The target was an HTH LytTR-type domain-containing protein.

Target sequence: MDFWVPYRGSVIRLATDRIERIEAERDYIRIIGEGRSYLLRATLGDMESRLASQSFVRIHRSTVIDLTRIKGMRHVGAGAWVVIDADDTERPVGRNYLSGIRHRLRL

Starting antibody Fv, numbered sequentially along each chain: VH: EVQLLESGGGLVQPGGSLRLSCAASGFEFSIFVMSWVRQAPGKGLEWVSAISQRGGSTYYADSVKGRFTISRDNSKNTLYLQMNSLRAEDTAVYYCARNPFIKNPLLNLWGRGTLVTVSS VL: QSVLTQPPSVSAAPGQKVTISCSGSSSNIGSGDVSWYQQLPGTAPKLLIYDDDERASGIPDRFSGSKSGTSATLGITGLQTGDEADYYCGTWDSSLNAGVFGGGTKLTVL

The predicted pose of the binder on its target:
């Protein structure tokens, strides 16, 4: 599946294998990949459903990420966890999402 | 049933070639890093190679660089190891193993192994 | 010669405790996560511990892992005859850009 996103006054095709993560921003989502970001009017839940058959997973109420970019998970105390992105950025895992991620990664 | 099944081992002369296959079933193959680990008879484990989930990155032990090539076909849930210029010291059981992360060895599923014997 | 150093063997009686050390360097244990594997005679290895101290699924809490500096330790309490196996530590080595294993430790339960 591909997304059609506005860019520099045009609409371009963004392939799902170029998407690194998607973040919620009020009534919009921000699709991040290839050193750029694209703003779409959509819900994160809709994006999660459209990407369900691929390597994407919801890690937080506001974040969907490509699992193949994660190089580790780290417990940060008091039951809180982060994922470690390919660029070493630590991203929080929401409590309600941890078990699903661990199950999918067979941890 | 979650499993990895290696094949393609056998007896080969020094300088020869073999291709190993590893068939995966029961899990989402394409979201895992895959690795080869070998064990010479009576010896310890030796990490051989790994390949990223989409095949974009490959890693090799120095002992096999330039001679072995790891690859994968995610449409067939299969991992491969092409072994060229084989030497007696390559004699080992070769295991296929699954890892959720690149550069974090967490080999949480192993096959039974396939024996490669390199002998005149 | 293994990049990671383990004692070649350890032994203890049933019910006792044993530790197995794994010694490395700043390019491996000092910068990466350590895993431990059990290999029962005639079988493929099995993951026991990952990320230094996390037990793999189905591994009893008698098995524990820890790391300090460039060394890691596997602890086994309440030893059982079924624990007789070879044990390996593993990690990533950033200098070699490769996975590495220790030479293995044979545990004998007497």
């Amino acid at each position: 599946m591909d997304f059609w996103v506005p860019y520099r006054g045009s609409v371009i095709r963004l392939a799902t294998d170029r998407i690194e993560r998607i973040e919620a921003e009020r009534d919009y989502i921000r699709i991040i990949g290839e050193g750029r970001s694209y703003l779409l009017r959509a819900t994160l839940g809709d994006m999660e459903s459209r990407l369900a058959s691929q390597s994407f997973v919801r890690i937080h109420r506001s974040t969907v990420i490509d699992l193949t970019r994660i190089k580790g998970m780290r417990h940060v105390g008091a039951g809180a966890w982060v994922v470690i992105d390919a660029d070493d950025t630590e991203r929080p895992v929401g409590r309600n999402y941890l078990s699903g991620i661990r199950h999918r990664l067979r941890l | 049933e979650v499993q990895l099944l290696e094949s393609g081992g056998g007896l080969v002369q020094p300088g020869g070639s073999l291709r190993l296959s590893c068939a995966a079933s029961g899990f989402e193959f394409s979201i895992f890093v895959m690795s080869w680990v070998r064990q010479a008879p009576g010896k310890g484990l030796e990490w051989v190679s790994a390949i990223s989930q989409r095949g974009g990155s490959t890693y090799y032990a120095d002992s096999v660089k330039g001679r072995f090539t790891i690859s994968r076909d995610n449409s067939k849930n299969t991992l491969y190891l092409q072994m060229n210029s084989l030497r007696a010291e390559d004699t080992a059981v070769y295991y296929c193993a699954r890892n959720p992360f690149i550069k974090n060895p967490l080999l949480n599923l192993w096959g039974r192994g396939t024996l490669v014997t390199v002998s005149s | 010669q293994s990049v990671l150093t383990q004692p070649p063997s350890v032994s203890a009686a049933p019910g006792q405790k044993v530790t197995i050390s794994c010694s490395g360097s700043s390019s491996n244990i000092g910068s990466g996560d350590v895993s431990w594997y059990q290999q029962l005679p005639g079988t493929a290895p099995k993951l026991l511990i990952y990320d230094d101290d996390e037990r793999a699924s189905g591994i009893p809490d008698r098995f524990s892992g820890s790391k300090s500096g460039t060394s890691a330790t596997l602890g086994i309490t309440g030893l059982q005859t079924g624990d007789e196996a070879d044990y390996y530590c593993g990690t990533w080595d950033s200098s070699l850009n490769a996975g590495v294993f220790g030479g293995g430790t044979k545990l004998t339960v007497l």

All structures and binding effects described here were predicted by computation rather than measured.

## Trial 1: heavy P100→M and N104→H

With the CDR-H3 swaps heavy P100→M and N104→H, the complex was predicted to form far less readily than with the starting design. Heavy P100 had rested against target L105, while heavy N104 had only grazed target K71. The variant could not be placed reliably on the target. Losing the rigid proline may have loosened the loop, but the two effects could not be separated. The starting design remained the current lead.

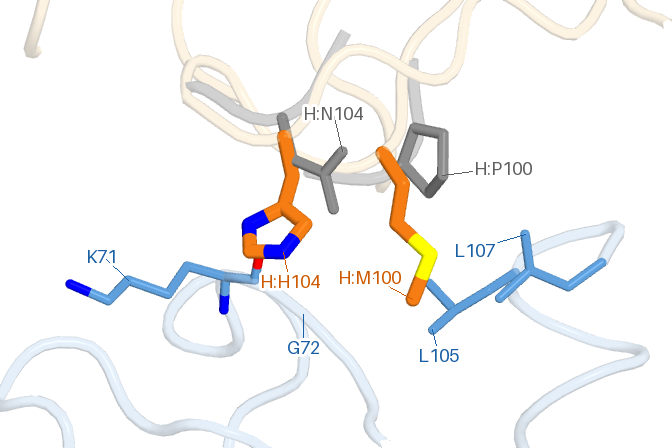
Heavy P100→M and N104→H overlaid on the earlier pose, with old side chains in gray, new ones in orange, and target K71, G72, L105 and L107 in blue. Each close-up shows one of several predicted models, with close polar atoms joined by dashes; the text follows the consensus of the predictions, so the two can differ.

## Trial 2: heavy N104→S and light D33→Y

For the variant combining heavy N104→S with light D33→Y, predicted affinity improved. Heavy S104 gave up the marginal contact with target K71. In CDR-L1, light D33 had made no persistent contact, whereas the larger tyrosine just reached target M73 and R74. This added surface may have helped, although neither swap was tested alone. Both were carried forward.

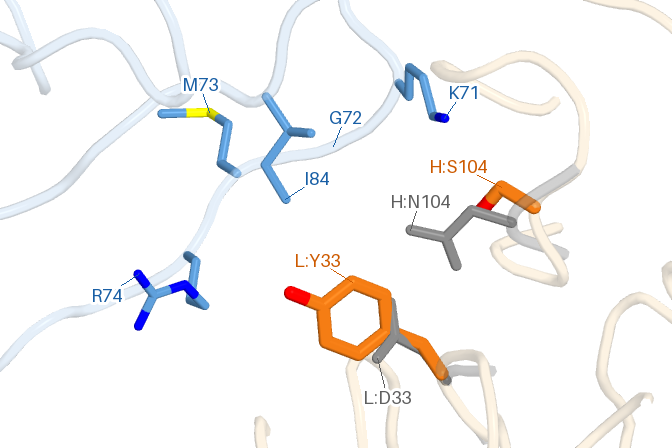
Light D33→Y and heavy N104→S, with target K71, G72, M73, R74 and I84.

## Trial 3: heavy F32→E

With heavy F32→E in CDR-H1, computed binding came out far weaker than for the current lead. The phenylalanine had lain against target L105 and R106, and no dependable binding mode emerged without it. Although glutamate can pair with arginine, it probably could not replace a ring covering the leucine and the arginine's hydrocarbon stem.

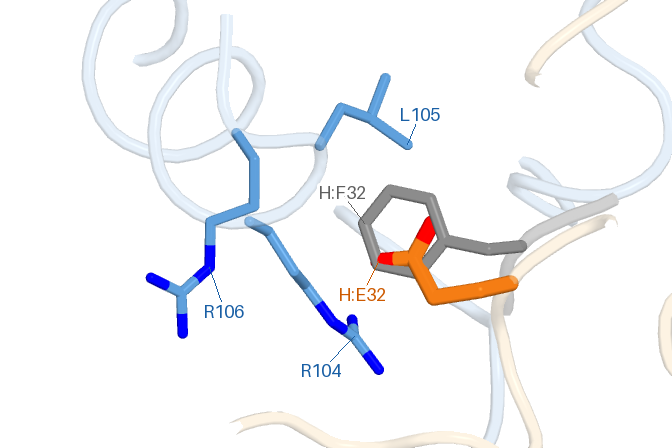
Heavy F32→E overlaid on the earlier pose, with target R104, L105 and R106.

## Trial 4: heavy P100→L and F101→L

After heavy P100→L and F101→L, the complex was expected to form much less readily. Heavy P100 had contacted target L105, and heavy F101 had spanned target I70, K71, G72, L105 and L107. The variant's position on the target was uncertain. Because both replacements were nonpolar, the result suggested that this part of CDR-H3 depended on shape as well as hydrophobicity, without showing which swap mattered more.

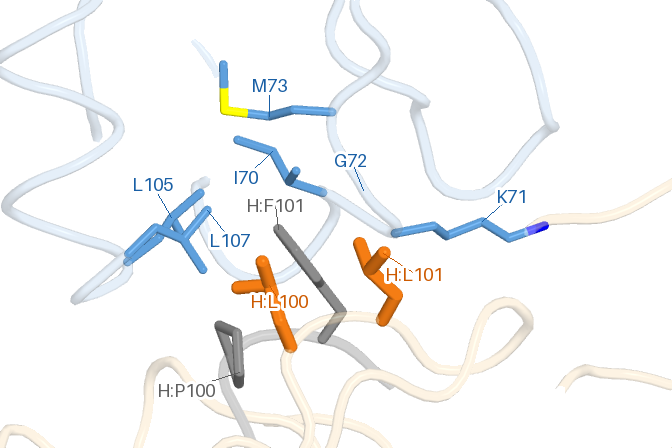
Heavy P100→L and F101→L, with target I70, K71, G72, M73, L105 and L107.

## Trial 5: heavy Q53→S

For the heavy Q53→S variant, modelled affinity declined sharply. This CDR-H2 position sat against target T68 both before and after the swap, so the contacts did not explain the loss. Serine is polar like glutamine, but its shorter reach may have been a disadvantage.

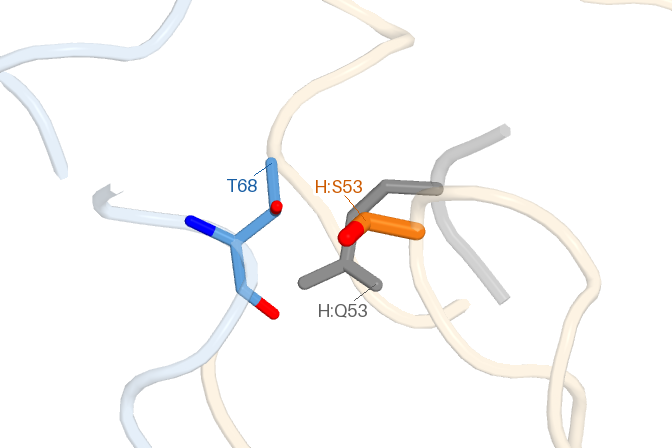
Heavy Q53→S beside target T68.

## Trial 6: heavy Q53→I

With heavy Q53→I, predicted binding was far weaker than for the current lead. Glutamine had contacted target T68, whereas the isoleucine variant had no well-defined placement. Taken with the serine result, this suggested that the site favored a long, flexible, polar side chain over a short one or a branched hydrophobic one.

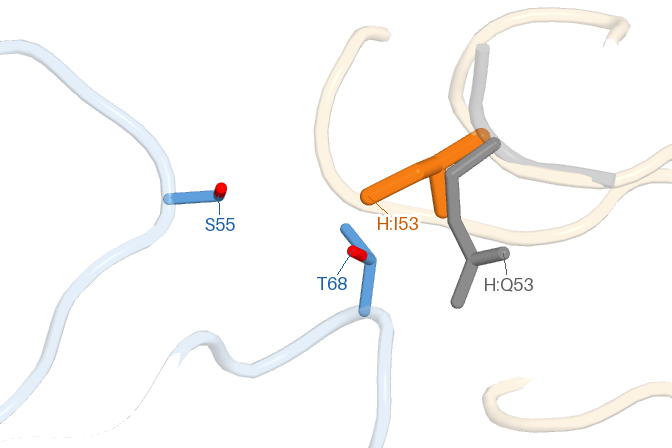
Heavy Q53→I overlaid on the earlier pose, with target S55 and T68.

## Trial 7: heavy I102→E

When CDR-H3 received heavy I102→E, the complex was predicted to form more readily. Isoleucine had only brushed target K71, and glutamate made no lasting contact, so no direct interaction accounted for the gain. An acidic side chain may have suited a largely exposed position near lysine better than a hydrophobic one. The swap joined the current lead.

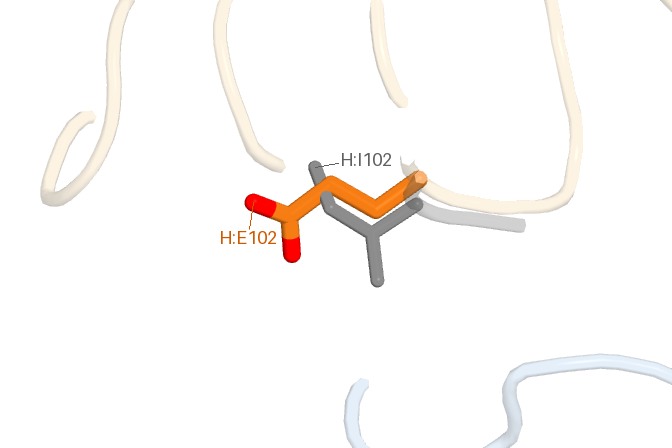
Heavy I102→E, with no target residue near enough to be drawn.

## Trial 8: heavy R54→G

For the heavy R54→G variant, computed affinity fell steeply. This CDR-H2 arginine had formed a salt bridge with target D66 and hydrogen bonds to target S55 and T68. Glycine kept none of these, the binder shifted on the target, and heavy I31 lost contact with target R104. The arginine therefore appeared to anchor this side of the interface.

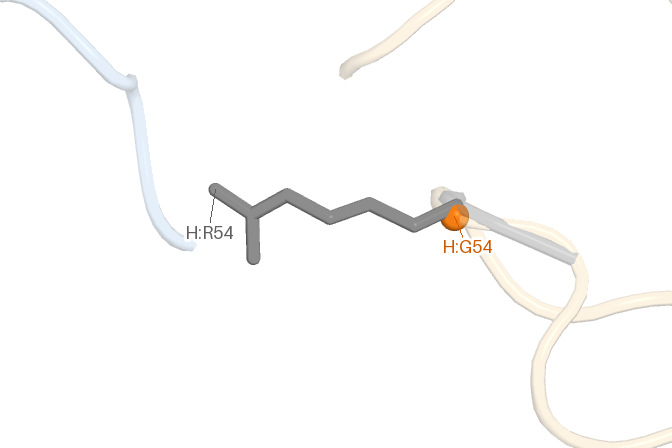
Heavy R54→G, with the old binder overlaid on the new pose and no target residue near enough to be drawn.

## Trial 9: heavy R54→F

With heavy R54→F, modelled binding came out much weaker than for the current lead, and no reliable complex was obtained. Phenylalanine offered bulk but could reproduce neither the salt bridge to target D66 nor the hydrogen bonds to target S55 and T68. Both swaps at this position pointed to a need for arginine's charge and hydrogen-bond donors.

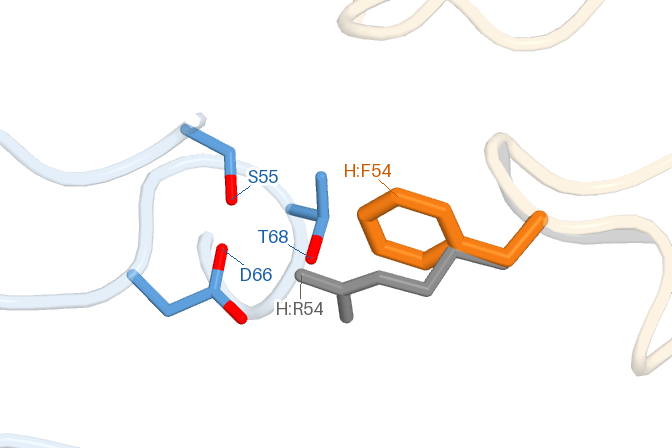
Heavy R54→F overlaid on the earlier pose, with target S55, D66 and T68.

## Trial 10: heavy L106→E

After heavy L106→E in CDR-H3, the complex was expected to form far less readily. The leucine had made a hydrophobic contact with target L107, and the variant could not be positioned with certainty. A carboxylate there would probably have had to shed water without gaining a polar partner.

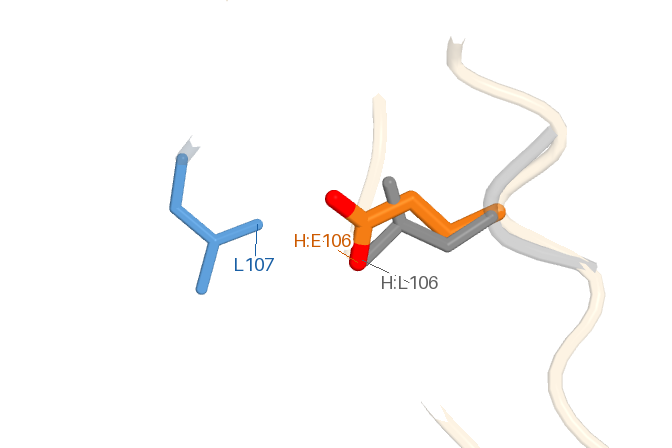
Heavy L106→E overlaid on the earlier pose, with target L107.

## Trial 11: heavy G26→H

For the heavy G26→H variant, predicted affinity held roughly steady. The backbone of this CDR-H1 glycine had hydrogen-bonded to target R106, whereas histidine only skimmed that residue. The bond thus seemed to contribute little, or its loss was offset. The swap was not carried forward.

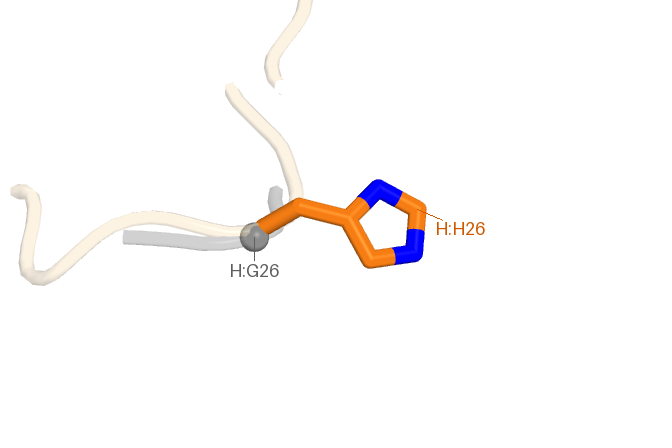
Heavy G26→H, with no target residue within drawing range.

## Trial 12: heavy F27→P and R98→M

With heavy F27→P in CDR-H1 and heavy R98→M in CDR-H3, computed binding was weaker than for the current lead. Heavy R98 had lain against target R106 despite their like charges, and methionine lost that contact. Heavy F27 had scarcely reached target R106, while the proline's backbone hydrogen-bonded to it.

Elsewhere, heavy V2 met target R106, heavy I31 exchanged target R104 for T68, and heavy N108 gained a hydrogen bond to the backbone of target L105. The bonds from heavy G26 to target R106 and from heavy R54 to target S55 disappeared. Removing an apparent charge repulsion thus brought no net benefit in this pair, although the decline could not be assigned to either swap.

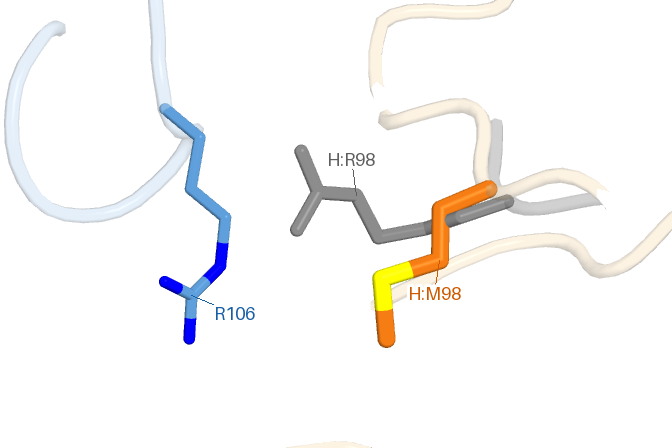
Heavy R98→M beside target R106.

## Trial 13: heavy R98→W

With heavy R98→W alone, the complex was predicted to form much less readily. Tryptophan stayed in contact with target R106 and removed the like-charge pairing, so the contacts left the result unexplained. Arginine at the base of CDR-H3 often supports the loop's conformation, a role that neither tryptophan nor methionine may have filled.

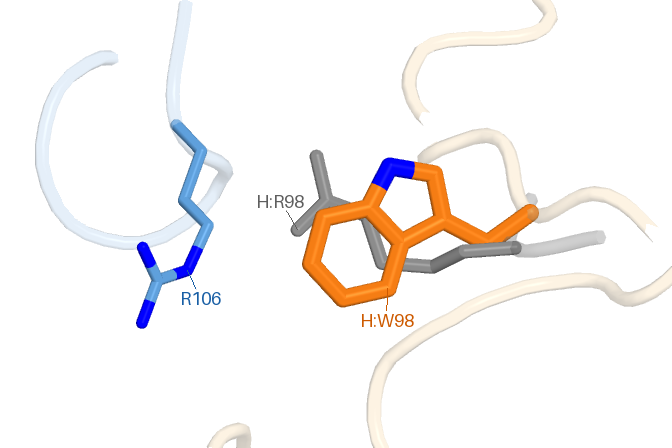
Heavy R98→W beside target R106.

## Trial 14: heavy S30→P

For the heavy S30→P variant, modelled affinity improved. Serine and proline alike made only glancing contact with target T68 from CDR-H1, but the neighboring CDR-H2 changed its interactions. Heavy Q53 gained hydrogen bonds to the backbone of target L67 and I70. Heavy R54 lost its bond to target S55 and gained one to the backbone of target D17. Proline may have stiffened CDR-H1 in a way that seated CDR-H2 better. The swap was carried forward.

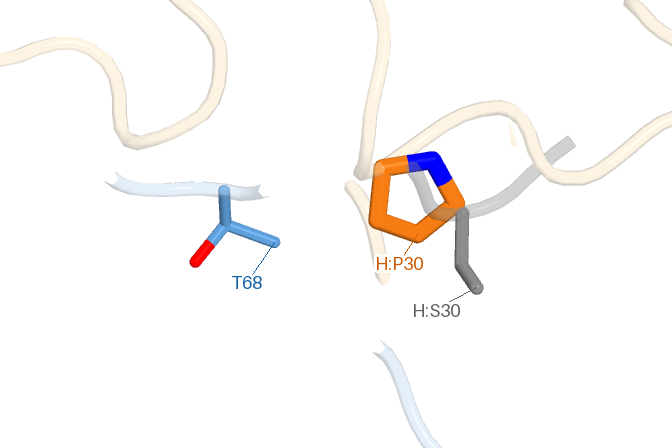
Heavy S30→P beside target T68.

## Trial 15: light Y50→E

With the framework swap light Y50→E, predicted binding came out far weaker than for the current lead. Tyrosine had hydrogen-bonded to target R102 and leaned on target L107. Glutamate held neither contact, despite a charge complementary to the arginine. Heavy L106 also lost target L107, and heavy P100 switched from target L105 to L107, suggesting that the ring had helped organize this hydrophobic cluster.

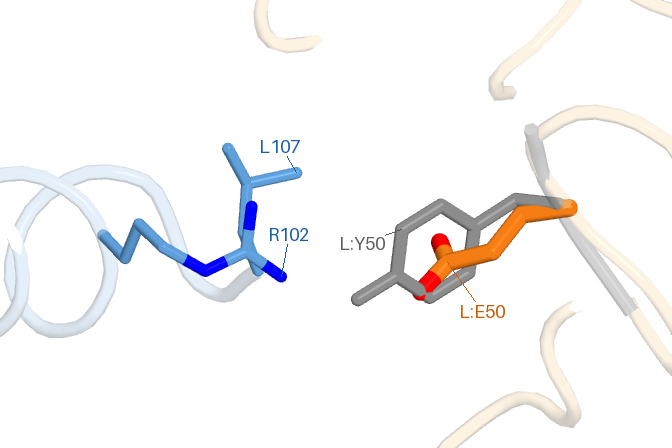
Light Y50→E, with target R102 and L107.

## Trial 16: heavy F101→N

After heavy F101→N, the complex was expected to form far less readily. In the current lead, the ring had nestled against target K71, G72, M73, L105 and L107. Asparagine made no stable contact, and the binder moved on the target. The small polar amide probably could not fill this largely nonpolar site, and the swap was not kept.

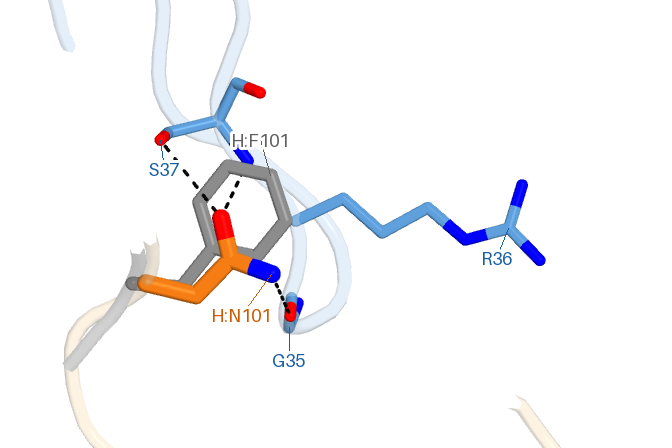
Heavy F101→N, with the old binder overlaid on the new pose and target G35, R36 and S37 drawn.

## Final design and target preferences

The best design carried heavy S30→P, I102→E and N104→S together with light D33→Y. It was predicted to bind far better than the starting design, and its interface was modelled with confidence. In this model, heavy E102 also lay against target K71, with a hydrogen bond between their backbones.

Final sequence: VH: EVQLLESGGGLVQPGGSLRLSCAASGFEFPIFVMSWVRQAPGKGLEWVSAISQRGGSTYYADSVKGRFTISRDNSKNTLYLQMNSLRAEDTAVYYCARNPFEKSPLLNLWGRGTLVTVSS VL: QSVLTQPPSVSAAPGQKVTISCSGSSSNIGSGYVSWYQQLPGTAPKLLIYDDDERASGIPDRFSGSKSGTSATLGITGLQTGDEADYYCGTWDSSLNAGVFGGGTKLTVL

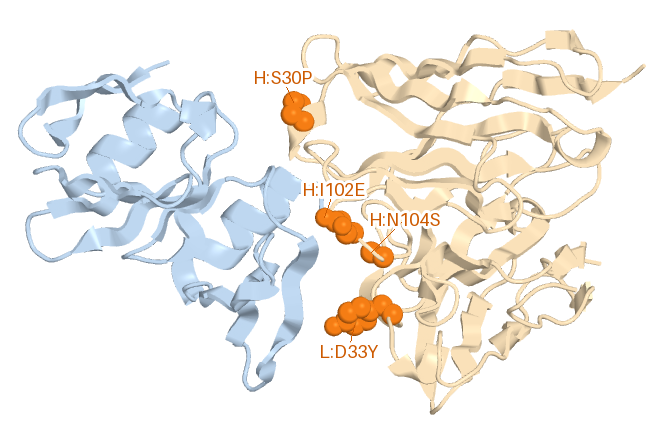
The whole final complex, with the target in pale blue, the binder in pale orange and side chains that differ from the start as orange spheres.

The predictions favored aromatic and nonpolar side chains around target L105, R106 and L107. These were phenylalanine at heavy 32 and 101, leucine at heavy 106, and tyrosine at light 50, which also bonded to target R102. Proline at heavy 100 probably belonged to this group, although it was never swapped alone. Around target D66 to I70, the predictions favored long polar side chains: glutamine at heavy 53 for hydrogen bonds to the target backbone, and arginine at heavy 54 for the salt bridge. Arginine was also preferred at heavy 98, despite the nearby positive charge.

Predicted gains came from peripheral positions that initially made little or no contact. The predictions argued against placing acidic or small polar residues in the hydrophobic cluster, even beside target arginines, and against shortening heavy Q53 and R54 or making them hydrophobic.